The starting design was an 85-residue helical minibinder directed at a HeH/LEM domain-containing protein from Alcaligenaceae. All structures and outcomes here were computed, not measured, so real binding may differ.

Target sequence: MKIKALWGFRGDAKKLGKGDGRVRAGDTFDNADPEYGHALVGKGLVEELDGGKASQRAAADMTPAQLKKALAEKNIAIPEGATKEQLAALLDGAGAQ

Starting binder: SNLMLRVERELARLKTAALRQRLARKLKAADPALFRRFSEYMYDYYEENGITAEQVTNMPVVMAAAARRLSERDQRTVLEVLKQV

A model of the two together, with the target as the first chain:
């Protein structure tokens, strides 16, 4: 997992894949442990350098059936004749911000 | 002080990783030197408490501890940026 530090912190050098665990803002790690890296993203300490593609790719990789299933789980009405793009927009609109 | 209480309140309102990331970007844009000092004090918190990032369950607490080490002038700038997040 490729990550870039947004803040200074102390981390696990083995799971970061290099260094001594002293992390400064702007530092990058090309081979961080994925589970560890996602936990750091969840704390807001790092950003995933290729995660933007994963987020966009997740929406683009979902079939209409998968989108409909996700909308149904959220109790969102599914329009007849909705395009994949319309279904993705509905699911995005259900997300908190 | 009342200033730090306001800073702590605003930091606690950053409910998501995305909001905390937005703070980092806005602080860096507003005052890069202040952002470096703040980020270094966050690092110092981990060192002084003998912990690593995975042991932290409440990131606003770490940020508040770091912010307390900033000057009053820097704390005012952080507060103003937080209002924009």
């Amino acid at each position: 997992m490729k990550i870039k530090a947004l803040w200074g912190f102390r981390g696990d050098a083995k799971k970061l894949g290099k260094g001594d665990g002293r992390v400064r803002a702007g530092d990058t790690f090309d081979n961080a442990d994925p589970e560890y890296g996602h936990a750091l993203v969840g704390k807001g300490l790092v950003e995933e350098l290729d995660g933007g593609k994963a987020s966009q790719r997740a929406a683009a990789d979902m079939t209409p059936a998968q989108l409909k299933k996700a909308l149904a789980e959220k109790n969102i009405a599914i329009p007849e004749g909705a395009t994949k793009e319309q279904l993705a927009a509905l699911l995005d609109g259900a997300g908190a911000q | 002080s009342n200033l730090m209480l306001r800073v702590e309140r605003e930091l606690a309102r950053l409910k998501t990783a995305a909001l905390r990331q937005r703070l980092a970007r806005k602080l860096k844009a507003a005052d890069p030197a202040l952002f470096r000092r703040f980020s270094e004090y966050m690092y110092d918190y981990y060192e002084e408490n003998g912990i690593t990032a995975e042991q932290v369950t409440n990131m606003p607490v770490v940020m508040a501890a770091a912010a307390r080490r900033l000057s009053e002038r820097d704390q005012r700038t952080v507060l103003e940026v937080l209002k924009q997040v």

Binder helices 2, 3 and 4 surrounded the target's loop residue Trp7 with Leu23, Ala24, Phe35, Phe38, Met42 and Met63. Helix 3 continued along target Gly8, Phe9 and Arg10 and faced Arg22 and Arg24. The binder loop that followed made a backbone hydrogen bond with target Arg10. Each round altered the parent sequence, meaning the best design up to that point.

## Round 1: Glu40Arg

Glu40Arg, in helix 3, left predicted binding about the same. The glutamate had formed a salt bridge with target Arg24, whereas arginine found no lasting partner, which suggests that this bridge contributed little. The parent sequence kept Glu40.

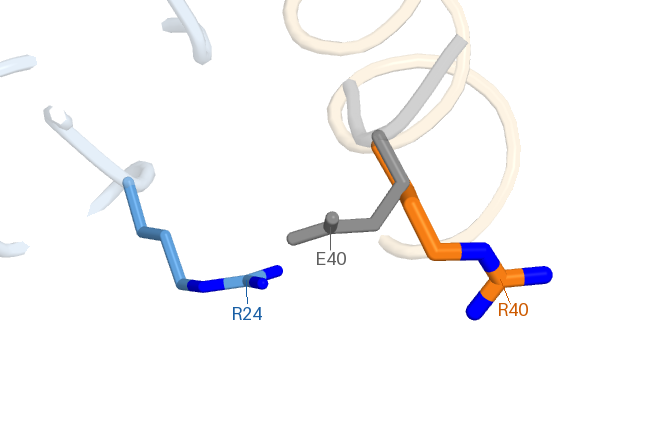
Glu40Arg beside target Arg24, with the old side chain gray, the new one orange and the target blue. Only one of the repeated predictions is pictured each time, with dashes for its possible hydrogen bonds; the text goes by what most predictions agree on, which may be fewer bonds.

## Round 2: Tyr46Leu

Tyr46Leu, further along helix 3, gave a poorer predicted binder and was dropped. Tyrosine had rested against target Phe9 and Arg10, but the smaller leucine reached only Phe9, probably covering too little of the loop. Elsewhere, binder Arg20 lost its hydrogen bonds to the backbone of target Gly42 and Lys43.

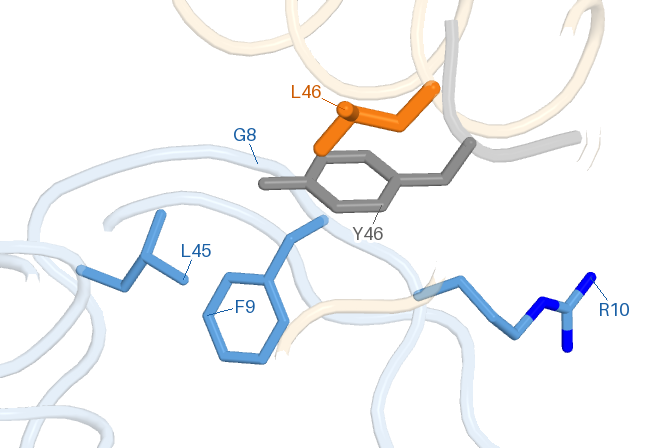
Tyr46Leu with target Gly8, Phe9, Arg10 and Leu45.

## Round 3: Tyr46Trp

Tyr46Trp was expected to reduce affinity. The variant could not be placed reliably on the target, so its contacts offered no explanation. The larger ring may not have fitted, and tyrosine stayed.

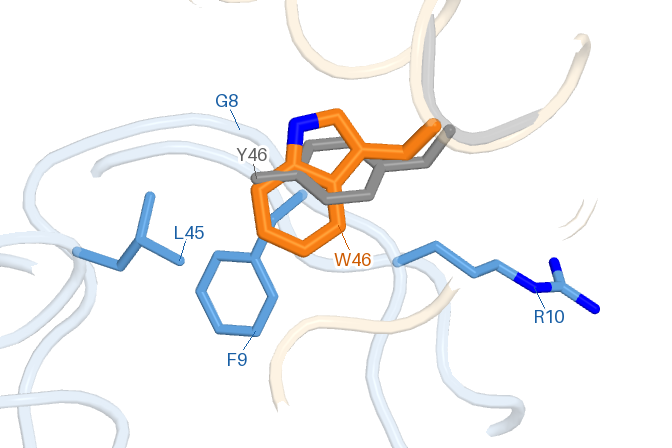
Tyr46Trp laid onto the parent's pose, near target Phe9 and Arg10.

## Round 4: Glu40Asp

With Glu40Asp, the modelled interface improved. Both acids formed a salt bridge with target Arg24, so the contacts did not explain the gain. Aspartate is one methylene shorter and may have given up less freedom in pairing. Asp40 entered the parent sequence.

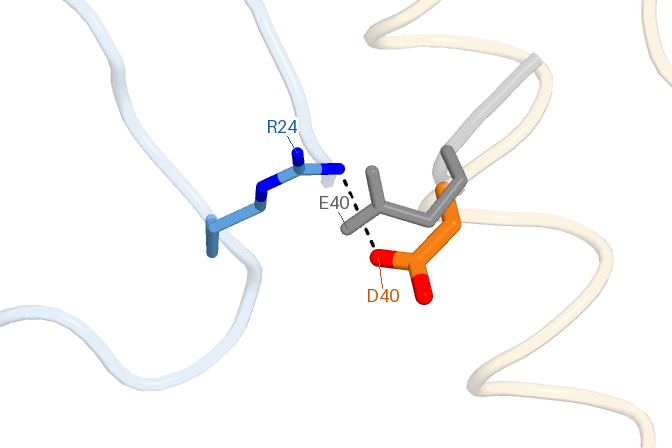
Glu40Asp beside target Arg24.

## Round 5: Leu23Asn

Leu23Asn, in helix 2, was predicted to weaken binding greatly. Leucine had lain against target Trp7, while asparagine made no persistent contact, and binder Glu47 also lost its salt bridge to target Arg10. A small polar amide was presumably a poor replacement for hydrocarbon beside the indole ring. Leu23 was retained.

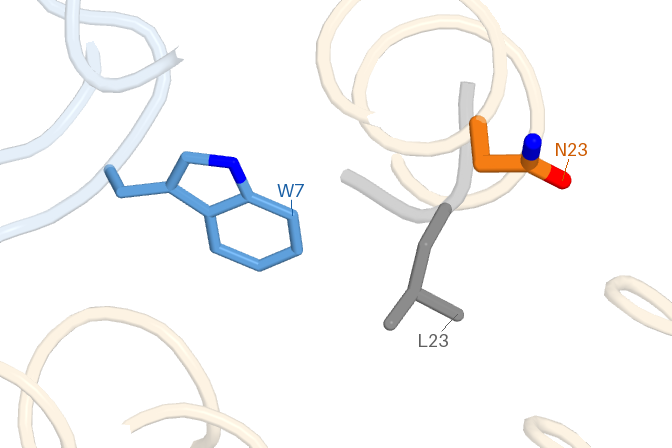
Leu23Asn beside target Trp7.

## Round 6: Gln21Met

The helix 2 substitution Gln21Met made little difference to expected affinity and was not adopted. Methionine preserved the packing against target Leu6 and Gly44 but lacked glutamine's hydrogen bond to the backbone of target Val46. That bond therefore seemed dispensable.

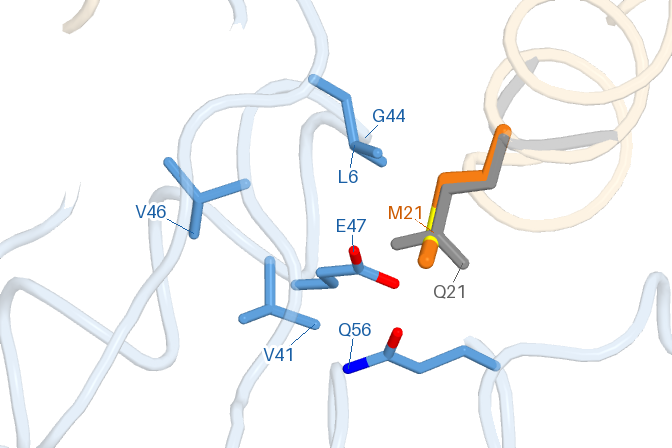
Gln21Met near target Leu6, Gly44 and Val46, with the old binder laid onto the new pose.

## Round 7: Met59Asp

The modelled interface deteriorated with Met59Asp, in helix 4. Methionine had packed against target Lys43 and Leu45, and aspartate held on to neither, despite the lysine's opposite charge. This patch apparently called for a long, nonpolar side chain, and Met59 stayed.

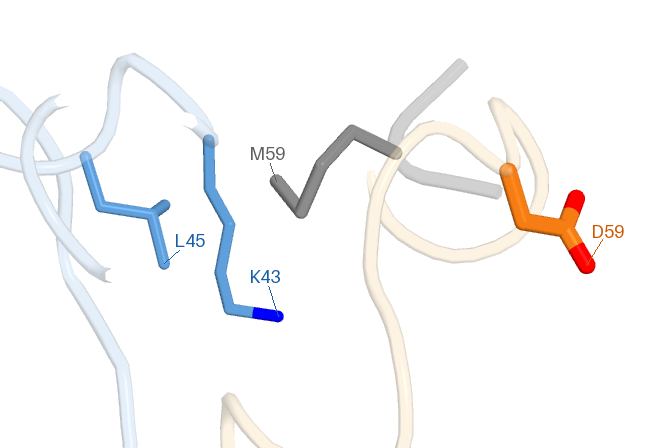
Met59Asp with target Lys43 and Leu45.

## Round 8: Glu47Thr

Glu47Thr, in helix 3, gave a comparable predicted binder. In the parent, glutamate formed salt bridges with target Arg10 and Arg22. Threonine instead hydrogen-bonded to Arg10, and binder Tyr43 lost its hydrogen bond to Arg22. A neutral polar contact seemed sufficient here, but the parent sequence was unchanged.

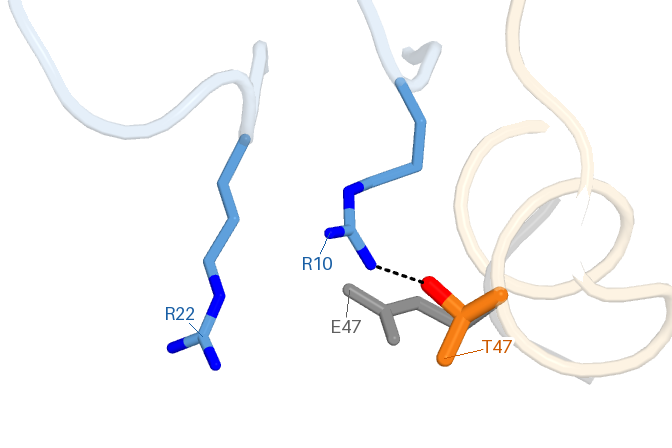
Glu47Thr with target Arg10 and Arg22.

## Round 9: Tyr43Trp

Tyr43Trp, in helix 3, produced a far poorer predicted binder and was discarded. Tyrosine had touched target Gly8, Phe9, Arg10, Arg22 and Arg24 and hydrogen-bonded to Arg22. Tryptophan lost that bond and the packing with Arg10 and Arg24, while binder Glu47 lost its bridge to Arg22. The double ring was probably too bulky for the site.

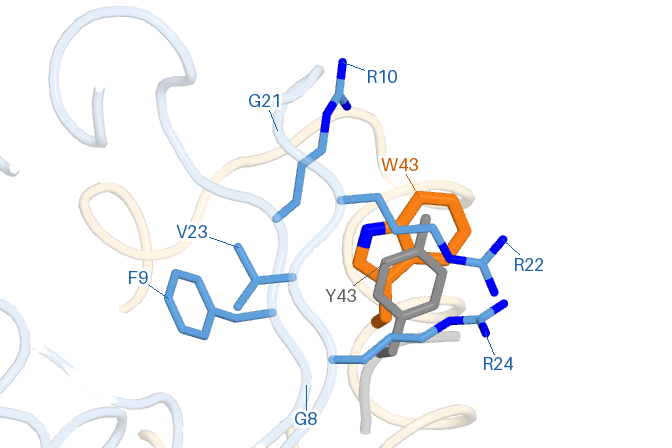
Tyr43Trp among target Gly8, Phe9, Arg10, Arg22 and Arg24.

## Round 10: Tyr43Leu

Tyr43Leu was expected to enhance affinity. Leucine packed against the same target residues as tyrosine, without the hydrogen bond to Arg22, and binder Glu47 shifted its packing from target Arg10 to Arg22. A compact, branched side chain may have sat more easily among the arginines' hydrocarbon stems. Leu43 joined Asp40 in the parent sequence.

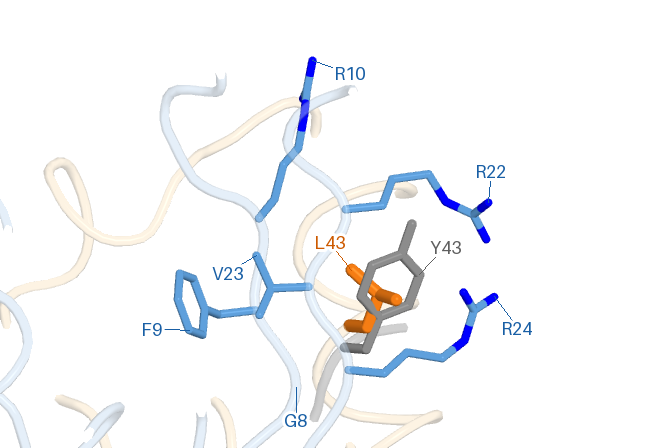
Tyr43Leu among target Gly8, Phe9, Arg10, Arg22 and Arg24.

## Round 11: Leu43Phe

Leu43Phe was predicted to weaken binding. Phenylalanine kept most of leucine's neighbours but lost target Arg10, and contacts regained elsewhere did not compensate. Leucine had now outperformed three aromatic residues, suggesting that shape mattered more than size here, and it remained.

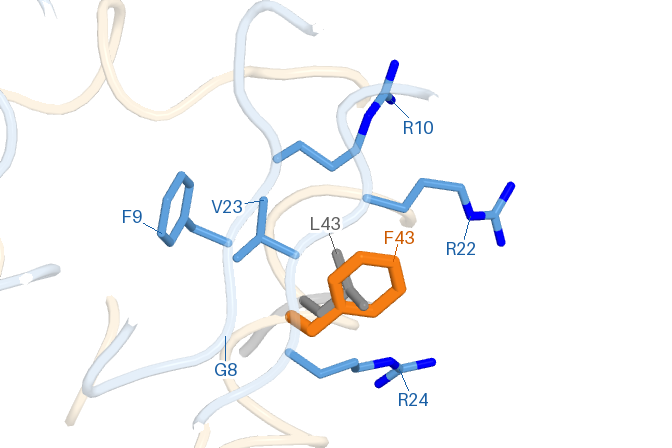
Leu43Phe with target Gly8, Phe9, Arg10, Arg22 and Arg24.

## Round 12: Phe38Leu

With Phe38Leu, in helix 3, the modelled interface was about as good as before. Either side chain lay against target Trp7, so nonpolar contact seemed to suffice without an aromatic ring. The parent sequence kept Phe38.

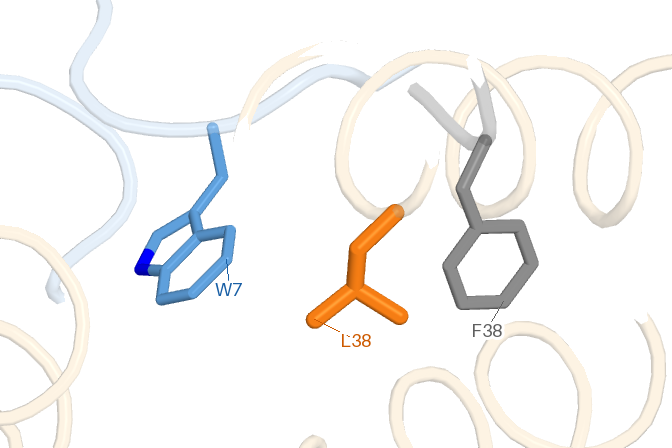
Phe38Leu beside target Trp7.

## Round 13: Gln21Trp

Gln21Trp made a poorer predicted binder and was set aside. Glutamine had touched target Leu6 and Gly44 in this parent, whereas tryptophan touched only Leu6. Its large, rigid ring may have been awkward where flexible methionine had been tolerated.

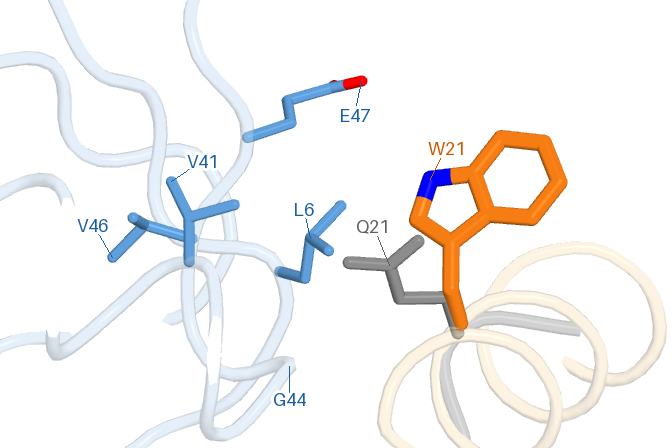
Gln21Trp near target Leu6, Gly44 and Val46.

## Round 14: Gln21Asn

Gln21Asn left expected affinity essentially unchanged, so Gln21 stayed. Asparagine, like tryptophan, kept target Leu6 and lost Gly44. Because that loss was harmless here, bulk became the likelier explanation for the previous round.

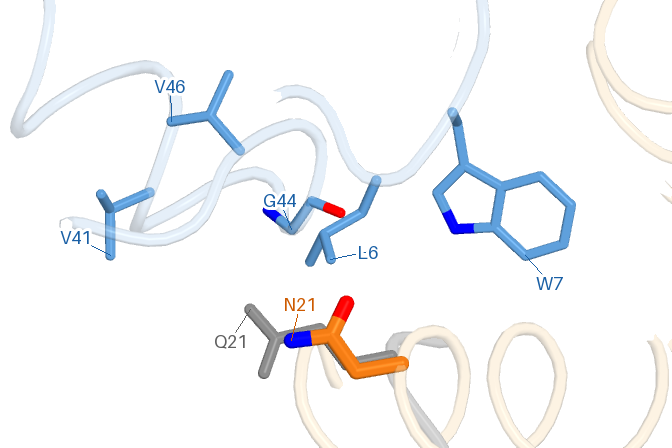
Gln21Asn near target Leu6, Gly44 and Val46.

## Round 15: Ala53Arg

With Ala53Arg, in the loop after helix 3, the modelled interface deteriorated sharply. Alanine had nestled against target Phe9 while its backbone hydrogen-bonded to target Lys43 and the Arg10 backbone. Arginine exchanged all of this for packing and a salt bridge with target Asp12, and binder Glu54 lost its hydrogen bond to target Tyr36. The long side chain probably displaced the loop, and Ala53 was retained.

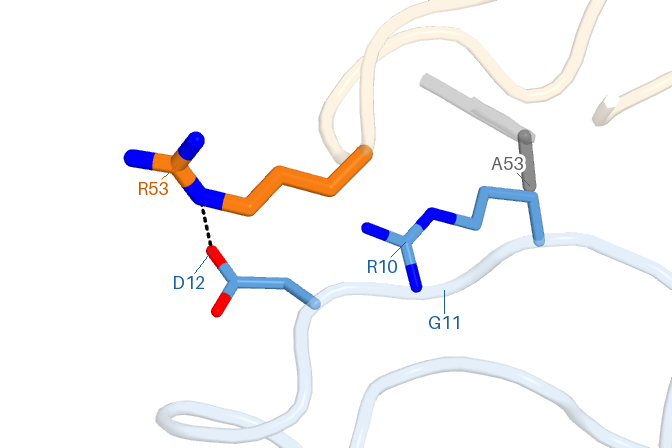
Ala53Arg near target Arg10, Gly11 and Asp12, with the old binder laid onto the new pose.

## Round 16: Ala53Lys

Ala53Lys was expected to reduce affinity severely and was not kept. Lysine touched only target Asp12, again giving up alanine's Phe9 contact and backbone hydrogen bonds. Both substitutions suggested that close backbone pairing needed a small residue here.

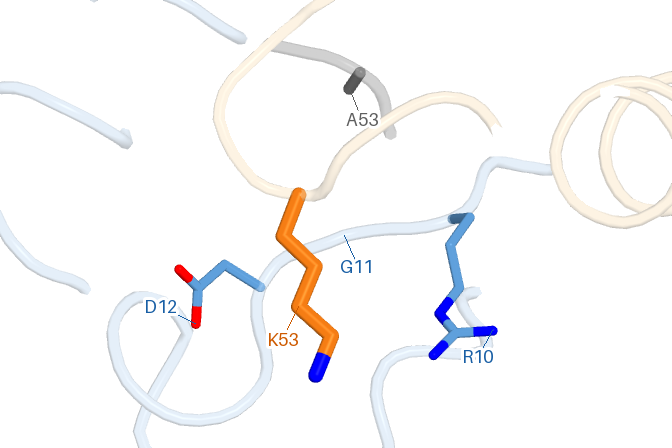
Ala53Lys near target Arg10, Gly11 and Asp12, with the old binder laid onto the new pose.

## Round 17: Phe35His

Phe35His, in helix 3, was predicted to strengthen binding and was carried forward. Phenylalanine had packed against target Trp7 and Ala25. Histidine lost Ala25 but kept Trp7 and added a hydrogen bond to the backbone of target Leu6. In binder helix 2, Ala17, Gln21 and Ala24 gained contacts with target Gly42, Val46 and Leu6, respectively. A ring able both to pack and to hydrogen-bond plausibly suited this stretch of accessible backbone.

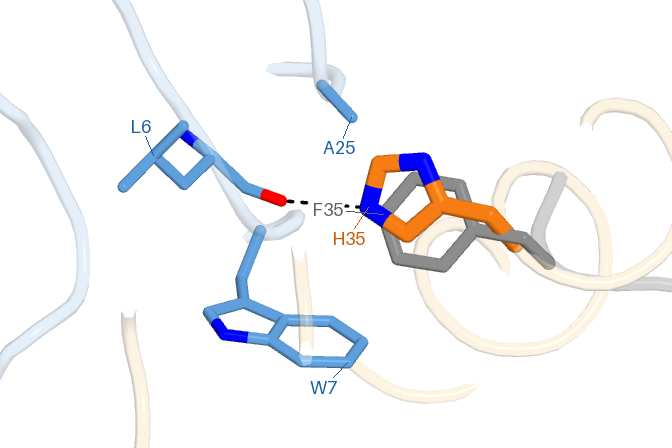
Phe35His with target Leu6, Trp7 and Ala25.

## The resulting design

The best design combined Glu40Asp, Tyr43Leu and Phe35His, all in helix 3. It was a far better predicted binder than the start, with a confidently modelled interface.

Final binder: SNLMLRVERELARLKTAALRQRLARKLKAADPALHRRFSDYMLDYYEENGITAEQVTNMPVVMAAAARRLSERDQRTVLEVLKQV

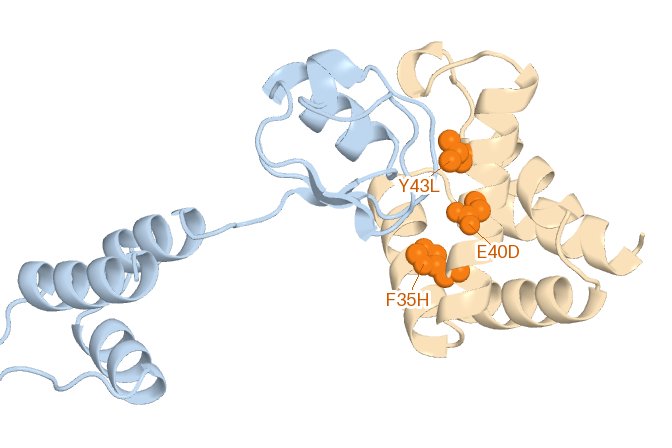
The final complex, with the target pale blue, the binder pale orange and the substituted side chains as orange spheres.

## What the predictions favored

The predictions favored nonpolar cover for target Trp7, notably from binder Leu23, with either phenylalanine or leucine at position 38 and a hydrogen-bonding histidine at 35. Along target Phe9 and Arg10, they preferred a binder with compact leucine at 43, tyrosine at 46 and small alanine at 53. Binder Met59 suited target Lys43 and Leu45, and aspartate was the best residue tried at 40, opposite target Arg24. Binder positions 21 and 47 tolerated some change.

The changes to avoid in the binder were short polar residues at 23 or 59, aromatic rings at 43, tryptophan at 21 or 46, leucine at 46, and long basic side chains at 53. Overall, the modelled target rewarded well-fitted packing and close backbone pairing more than added bulk or new charge pairs.